# Designing a minibinder against a bacterial O-methyltransferase

The target was a bacterial O-methyltransferase with this sequence: MEFQKIMEDLERFGIKNDLAQSDKSKKYLNITRDTGEFLSVLVKATGARRILEIGTSNGYSTIWLASALPDDGKVYTIEANPQKIEEASLNFNQTHTSSKIVQLVGDVTEVLSDVPESMDFIFLDADRKTYVSLADGLFNLLKTGGLLVCDNATSHADELSEFRAWVSSQQNLSVSLVPVGKGELLIYKGEK

The starting minibinder had this sequence: MSKEKETNEIIVPKSQAKAVAKLFKKLSDKYDITIEVGKFSGNTVKLKISQRPKEELEKEEKE

Modelled complex:
Amino acid sequence: MEFQKIMEDLERFGIKNDLAQSDKSKKYLNITRDTGEFLSVLVKATGARRILEIGTSNGYSTIWLASALPDDGKVYTIEANPQKIEEASLNFNQTHTSSKIVQLVGDVTEVLSDVPESMDFIFLDADRKTYVSLADGLFNLLKTGGLLVCDNATSHADELSEFRAWVSSQQNLSVSLVPVGKGELLIYKGEK
Amino acid sequence: MSKEKETNEIIVPKSQAKAVAKLFKKLSDKYDITIEVGKFSGNTVKLKISQRPKEELEKEEKE
Repeated sequence: MEFQKIMEDLERFGIKNDLAQSDKSKKYLNITRDTGEFLSVLVKATGARRILEIGTSNGYSTIWLASALPDDGKVYTIEANPQKIEEASLNFNQTHTSSKIVQLVGDVTEVLSDVPESMDFIFLDADRKTYVSLADGLFNLLKTGGLLVCDNATSHADELSEFRAWVSSQQNLSVSLVPVGKGELLIYKGEK
Repeated sequence: MSKEKETNEIIVPKSQAKAVAKLFKKLSDKYDITIEVGKFSGNTVKLKISQRPKEELEKEEKE
């Protein structure tokens, strides 16, 4: 199996789709390839085994995350759009990553109770303006010593202002904005 | 094209198994969808989703 070839095809398909599509809800809005590579390195370096992803889309980022996990690792990924859920499941099957992926269907606020406690790693790739309202729940699910990564933190910084203010108010969170892709905001959860 | 049965696996929370099965059956107007409930693992379950084209001679299926 040529994992890299499949990922290249997904990358091209996403770009082509989004250029042709005027309806934002039908765009995939996938991460850039260098962001995928960055996430893969982070997952491996942190020794993560349980990952929560908010925003599956067609599964491109999910595959990057899952492929970095050991055989018994899991990515819990949340998506509300039925068409994207189906497309993602097919892509997981093609890349042989399905056994490492749990798909949660529905609105984030309704499905978070199905996510196990003590996530090692959280990746935010959805509606940035909602993150501040989700923050308490997300950081409660994240283990002490865990990492949260928020995509688009440079390109869409204005949409993250409330979330970042909330993060700054938390004494145990350490923050770094990394200039990879469209900006990756790294948030480490320390001891209270 | 091929009348082969295509299979796909998806792991979902147990609480969502029925809703997800319904979702997959609704998304296809061209395929007969069979869903097998597979192995449970903690709070998750594997669904095996099989699709095959609705009978070609029936792009107007008889009965």

All structures and binding outcomes described here were predicted by computation, not measured.

## The binder's first helix and first strand

L27M was predicted to leave binding about the same as in the starting design, which served as the reference. In the binder's first helix, Leu27 lay against the target's Pro82 and Glu86, whereas Met27 reached Glu86 and Leu90. One nonpolar contact apparently stood in for another, and the mutation was not kept.

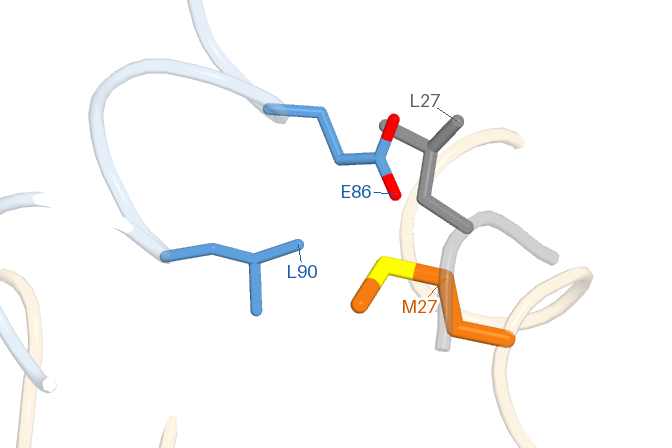
L27M beside the target's Glu86 and Leu90, with the old side chain in gray, the new one in orange and target residues in blue. Dashes in these pictures mark polar contacts in a single prediction; the text follows the consensus of the predictions, so the two can differ.

I10S was predicted to diminish binding. Ile10, in the binder's first strand, packed against the target's Gln103, and serine replaced that packing with a hydrogen bond. Although the binder's Asn8 and Pro13 also gained contacts, these probably could not make up for the loss of a bulky nonpolar side chain.

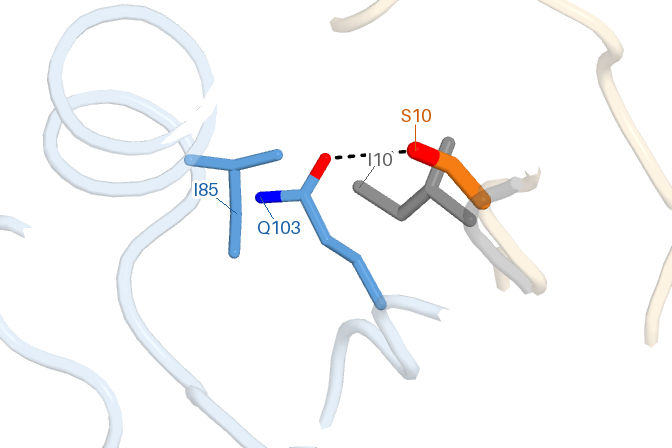
I10S with the target's Ile85 and Gln103.

For F24K, the prediction was greatly diminished binding. The binder's Phe24 rested on the target's Glu86, but with lysine no reliable bound arrangement emerged. A positive charge near a glutamate might seem attractive, yet the broad, nonpolar ring apparently mattered more.

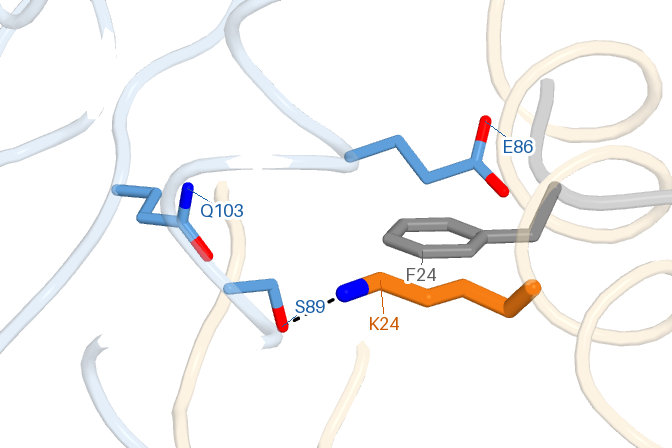
F24K with the target's Glu86, Ser89 and Gln103.

E9K+F24V was also predicted to diminish binding sharply. The binder's Glu9 had only grazed the target's Asn93 and Ser98, while its Phe24 had packed on Glu86. This variant could not be placed on the target with confidence. Loss of the ring was the likelier cause, although the two mutations were not separated here.

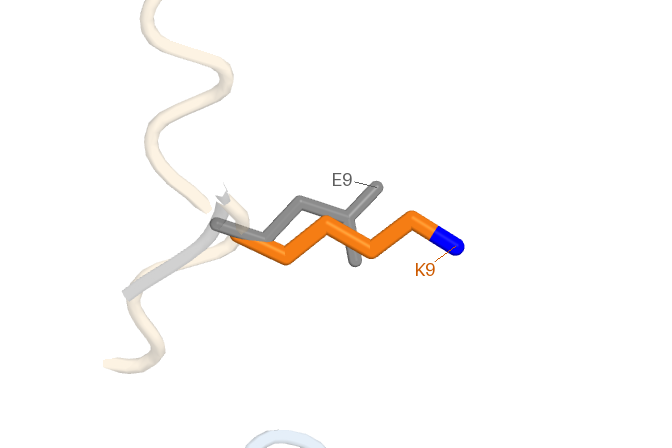
E9K, from E9K+F24V, laid onto the reference's pose, with no target residue near enough to draw.

Q16F was predicted to diminish binding. Gln16, in the binder's first helix, packed on the target's Leu104 and Val105 and hydrogen-bonded to the Val105 backbone. Phenylalanine merely brushed Val105 and Gly106. Its ring has no polar group to offer a backbone, which may explain the decline despite a new hydrogen bond from the binder's Asn8 to the target's Ser98.

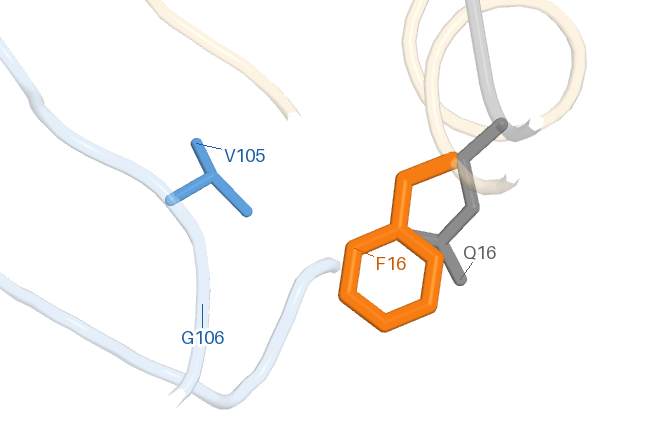
Q16F with the target's Val105 and Gly106.

With I10N, predicted binding diminished. The binder's Asn10 still lay against the target's Gln103, and its Asn8 gained contacts with the target's Ser98 and Gln103, so lost contacts did not explain the result. Together with the serine variant, it suggested a preference for a nonpolar, β-branched residue, a type well suited to strands.

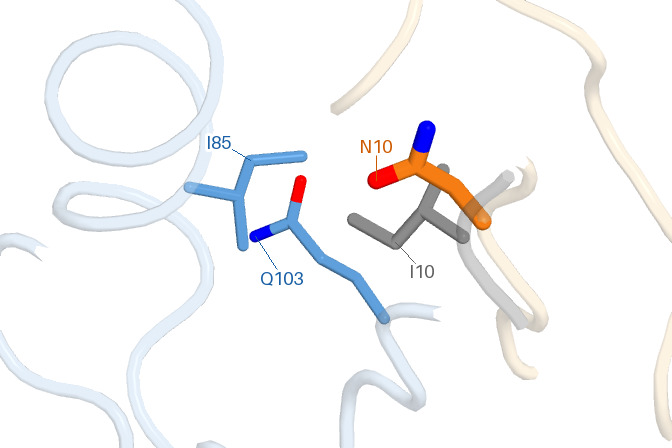
I10N with the target's Ile85 and Gln103.

## The helix face and its surroundings

L27K was predicted to boost binding and became the new reference. Where the binder's Leu27 had packed on the target's Pro82 and Glu86, Lys27 formed a salt bridge with Glu86. Since uncharged methionine had made little difference, the gain probably came from pairing opposite charges.

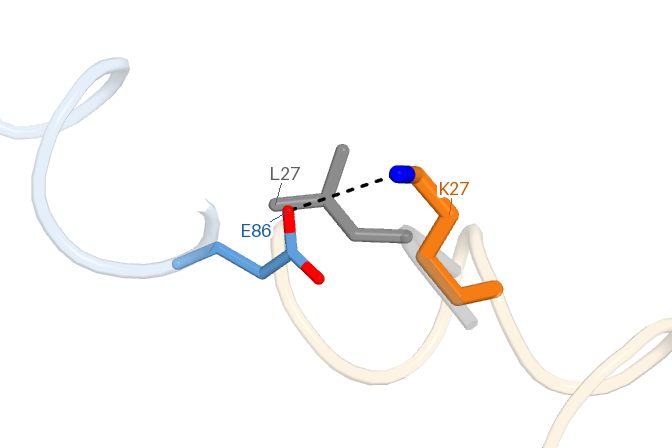
L27K with the target's Glu86.

Predicted binding diminished with E6M+L23V, and neither mutation was kept. In a binder loop, Glu6 had no stable partner, while Met6 packed on the target's Asn93. In the binder's helix, Leu23 touched the target's Pro82, whereas the shorter Val23 touched Glu86. Valine's limited reach and lower helix propensity may have contributed, but neither mutation was tested alone.

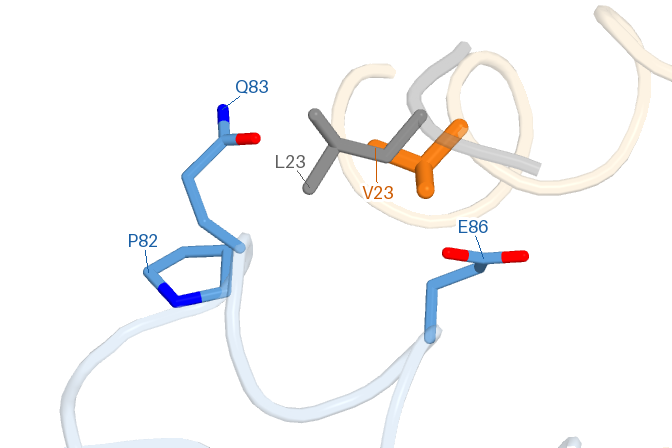
L23V, from E6M+L23V, with the target's Pro82, Gln83 and Glu86.

Q16R+F40Y was predicted to boost binding, and both mutations entered the reference. The binder's Gln16 had only skimmed the target's Val105 in the preceding model, whereas the longer Arg16 hydrogen-bonded to the backbone of Ala80. In the binder's second strand, Phe40 had no lasting target contact, but Tyr40 packed on the target's Asp114 and hydrogen-bonded to its backbone. The binder's Asn8 and Gln51 also gained hydrogen bonds to the target's Ser89. Both new side chains could donate hydrogen bonds, but the credit could not be divided between them.

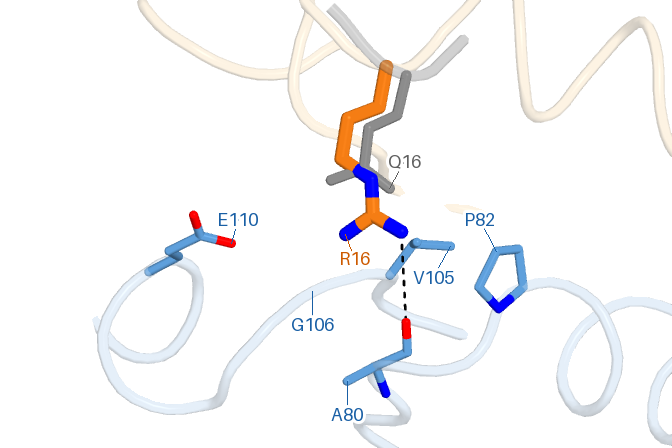
Q16R, from Q16R+F40Y, with the target's Ala80, Pro82, Val105, Gly106 and Glu110.

F24L was predicted to diminish binding severely. In this reference, the binder's Phe24 spanned the target's Ile85, Glu86 and Ser89, while leucine reached only Glu86. The hydrogen bond from the binder's Gln51 to Ser89 disappeared too. Nonpolar character alone thus seemed insufficient, and the ring's size and flat shape probably mattered.

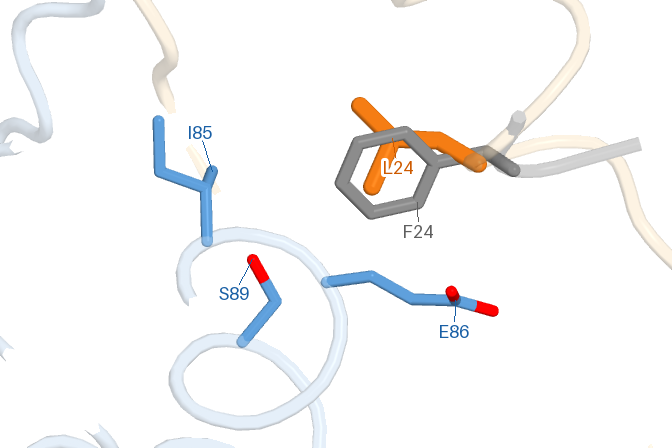
F24L with the target's Ile85, Glu86 and Ser89.

## The paired strands

I11H left predicted binding essentially unchanged and was not adopted. Like Ile11, the binder's His11 packed on the target's Val102 and Leu104 and made backbone hydrogen bonds with Gln103 and Val105. Such strand pairing uses main-chain atoms, which may explain the tolerance. Nearby, the binder's Thr44 replaced Tyr40 as a hydrogen-bond partner of the target's Asp114.

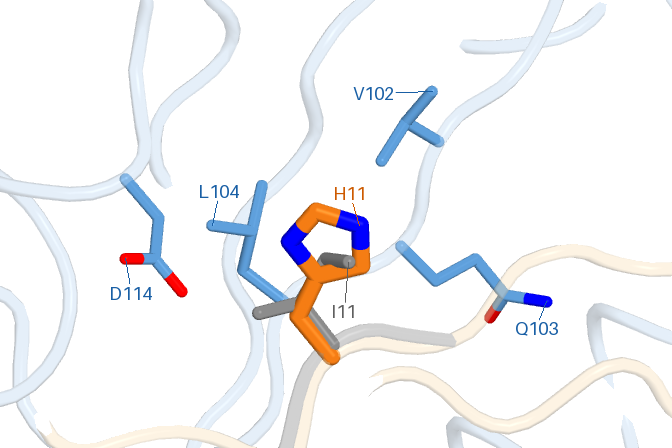
I11H with the target's Val102, Gln103, Leu104 and Asp114.

On its own, E9K was predicted to have little effect on binding, so the reference stood. With either charge, binder residue 9 packed on the target's Val102 and paired with the Gln103 backbone. Contacts with the target's Asp114 passed from the binder's Tyr40 to Ile11 and Thr44. This tolerance pointed to F24V as the main problem in E9K+F24V, though the reference had changed in between.

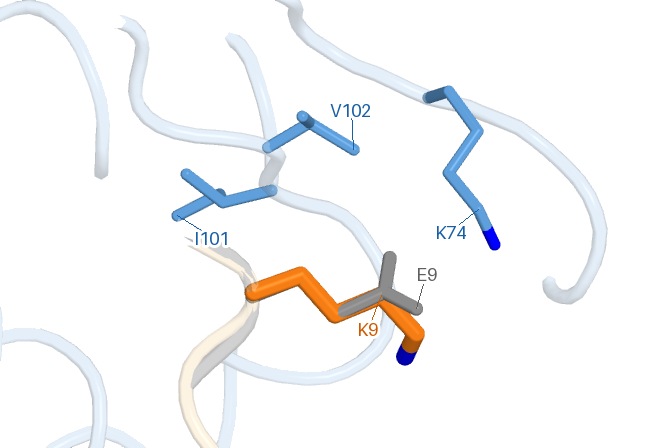
E9K with the target's Lys74, Ile101 and Val102.

## The helix face and a neighbouring loop

A boost in binding was predicted for V20M, which was carried forward as the reference. Val20, in the binder's first helix, scarcely reached the target's Val105. The longer, flexible methionine packed against Pro82, Ile85 and Val105, apparently filling a nonpolar space between the target's helix and strand. The binder's Pro13 also gained contact with Val105, while its Leu23 lost contact with the target's Gln83.

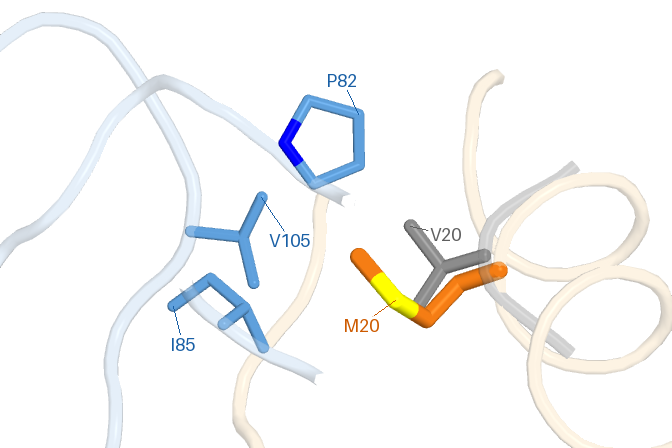
V20M with the target's Pro82, Ile85 and Val105.

F24D was predicted to diminish binding drastically. The binder's Phe24 had covered the target's Glu86 and Ser89, and the aspartate variant had no dependable docked position. Repulsion from Glu86 may have contributed, but the similar results with lysine and leucine made loss of the ring the more general explanation.

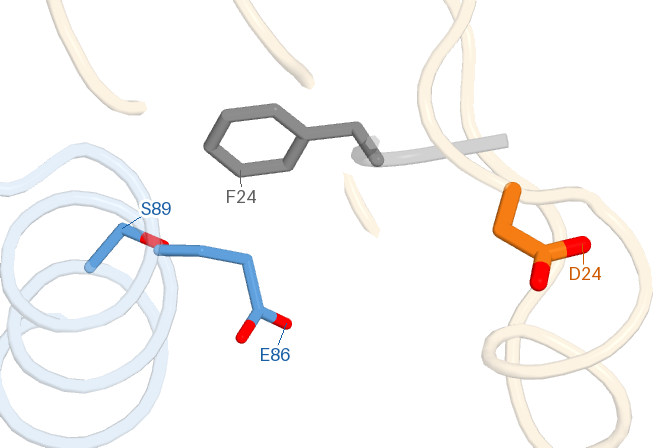
F24D laid onto the reference's pose, with the target's Glu86 and Ser89.

For K27L+T34A, diminished binding was predicted. Leucine at binder position 27 preserved the lysine's packing on the target's Glu86 and Leu90 but gave up the salt bridge to Glu86. Neither threonine nor alanine at position 34, in the binder's second strand, made steady target contact. The lost charge pair was the likely cause, consistent with L27K, although an effect of T34A on the fold remained possible.

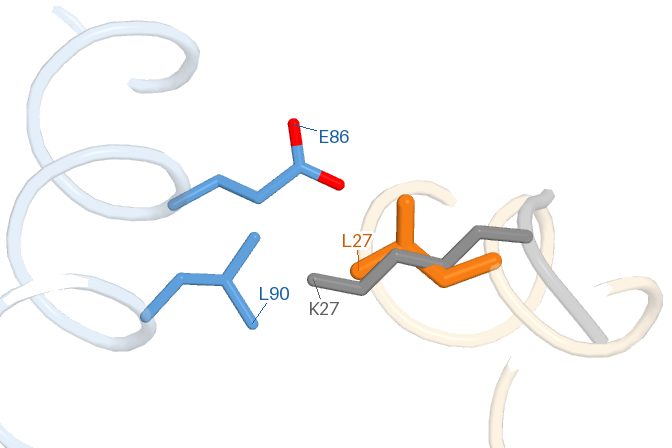
K27L, from K27L+T34A, with the target's Glu86 and Leu90.

N43K made no appreciable difference to predicted binding and was not retained. Asn43, in a binder loop, had no consistent partner, whereas Lys43 hydrogen-bonded to the target's Ser113 and the backbone of Glu110. Such bonds may have gained little because they competed with water and restrained a flexible side chain.

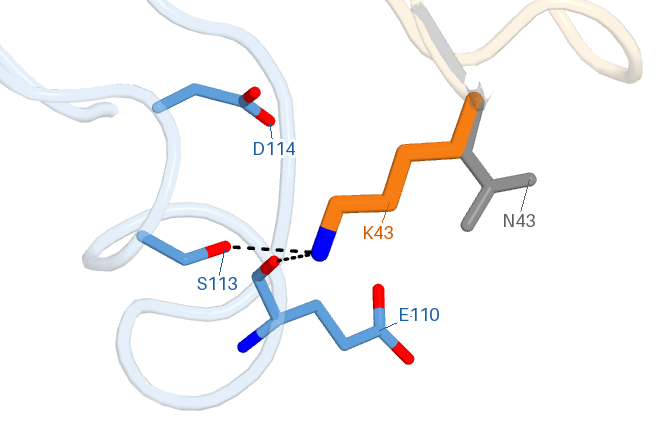
N43K with the target's Glu110, Ser113 and Asp114.

L23F was predicted to diminish binding. The binder's Leu23 packed on both Pro82 and Glu86 of the target, but phenylalanine retained only Glu86. The binder's Asn8 also lost its contacts with the target's Ser89, and its Ile10 came away from the target's Ile85. The larger ring may have fitted poorly and shifted the binder.

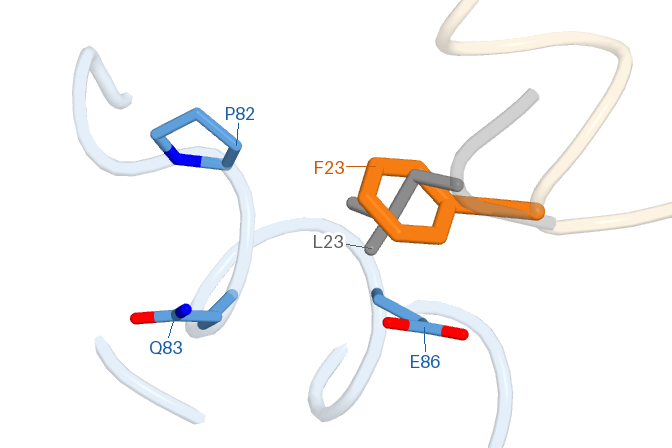
L23F with the target's Pro82, Gln83 and Glu86.

L23E+K27L likewise diminished predicted binding. The binder's Glu23 kept leucine's packing on the target's Pro82 and Glu86 but brought a negative charge close to Glu86. Meanwhile, its Leu27 still touched Glu86 and Leu90 but could not form the salt bridge. Elsewhere, the binder's Arg16 gained a salt bridge to the target's Glu110 and its Thr44 met Asp114, while its Glu6 and Ile10 lost packing on the target's His96 and Ile85. The changed charges around Glu86 plausibly explained the decline, though the share due to each mutation was unresolved.

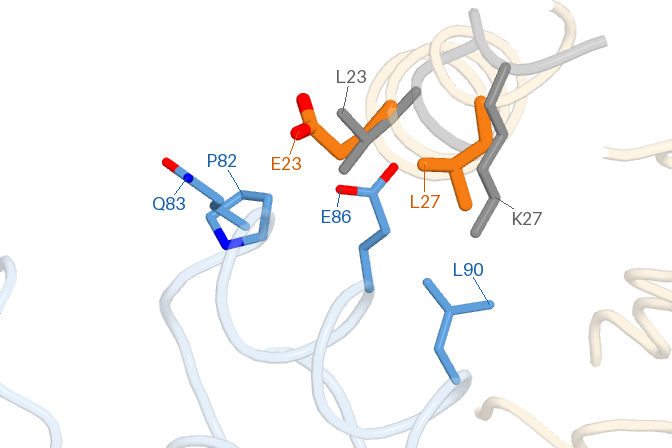
L23E+K27L with the target's Pro82, Gln83, Glu86 and Leu90.

## The whole interface

The best design carried Q16R+V20M+L27K+F40Y. It was predicted to bind far better than the starting design, and its interface was modelled with confidence.

Its sequence was: MSKEKETNEIIVPKSRAKAMAKLFKKKSDKYDITIEVGKYSGNTVKLKISQRPKEELEKEEKE

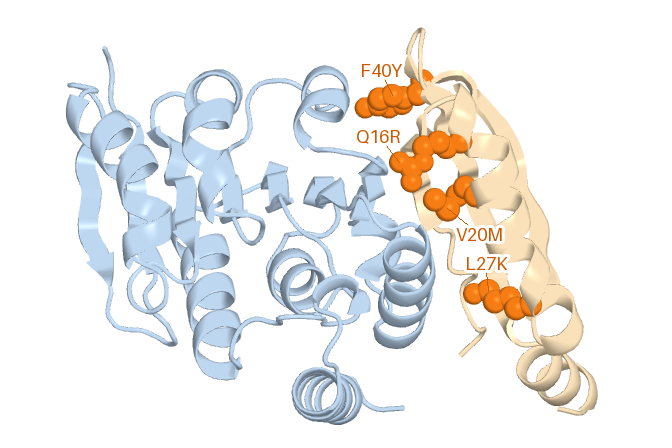
The final complex, with the target in pale blue, the binder in pale orange and side chains that differ from the start as orange spheres.

The predictions favored a binder that paired a strand with the target's Gln103 and Val105 and laid a helix against the target helix running through Pro82, Ile85, Glu86, Ser89 and Leu90. In the binder's strand, positions 9 and 11 bonded through their backbones and tolerated the mutations tried, while position 10 preferred isoleucine to smaller or more polar residues.

On the binder's helix, the strongest preference was for phenylalanine at position 24, over the target's Glu86 and Ser89. Position 20 favored a long nonpolar side chain reaching the target's Pro82, Ile85 and Val105. Position 23 did best with leucine, and position 27 with a lysine paired to the target's Glu86. The binder's Arg16 and Tyr40, which hydrogen-bonded to the target backbone at Ala80 and Asp114, were favored as a pair.

The predictions argued against removing the ring at binder position 24, adding one at 16 or 23, or swapping positive for negative charge near the target's Glu86. Extra hydrogen bonds alone did not guarantee a predicted gain, especially when they came at the cost of nonpolar packing.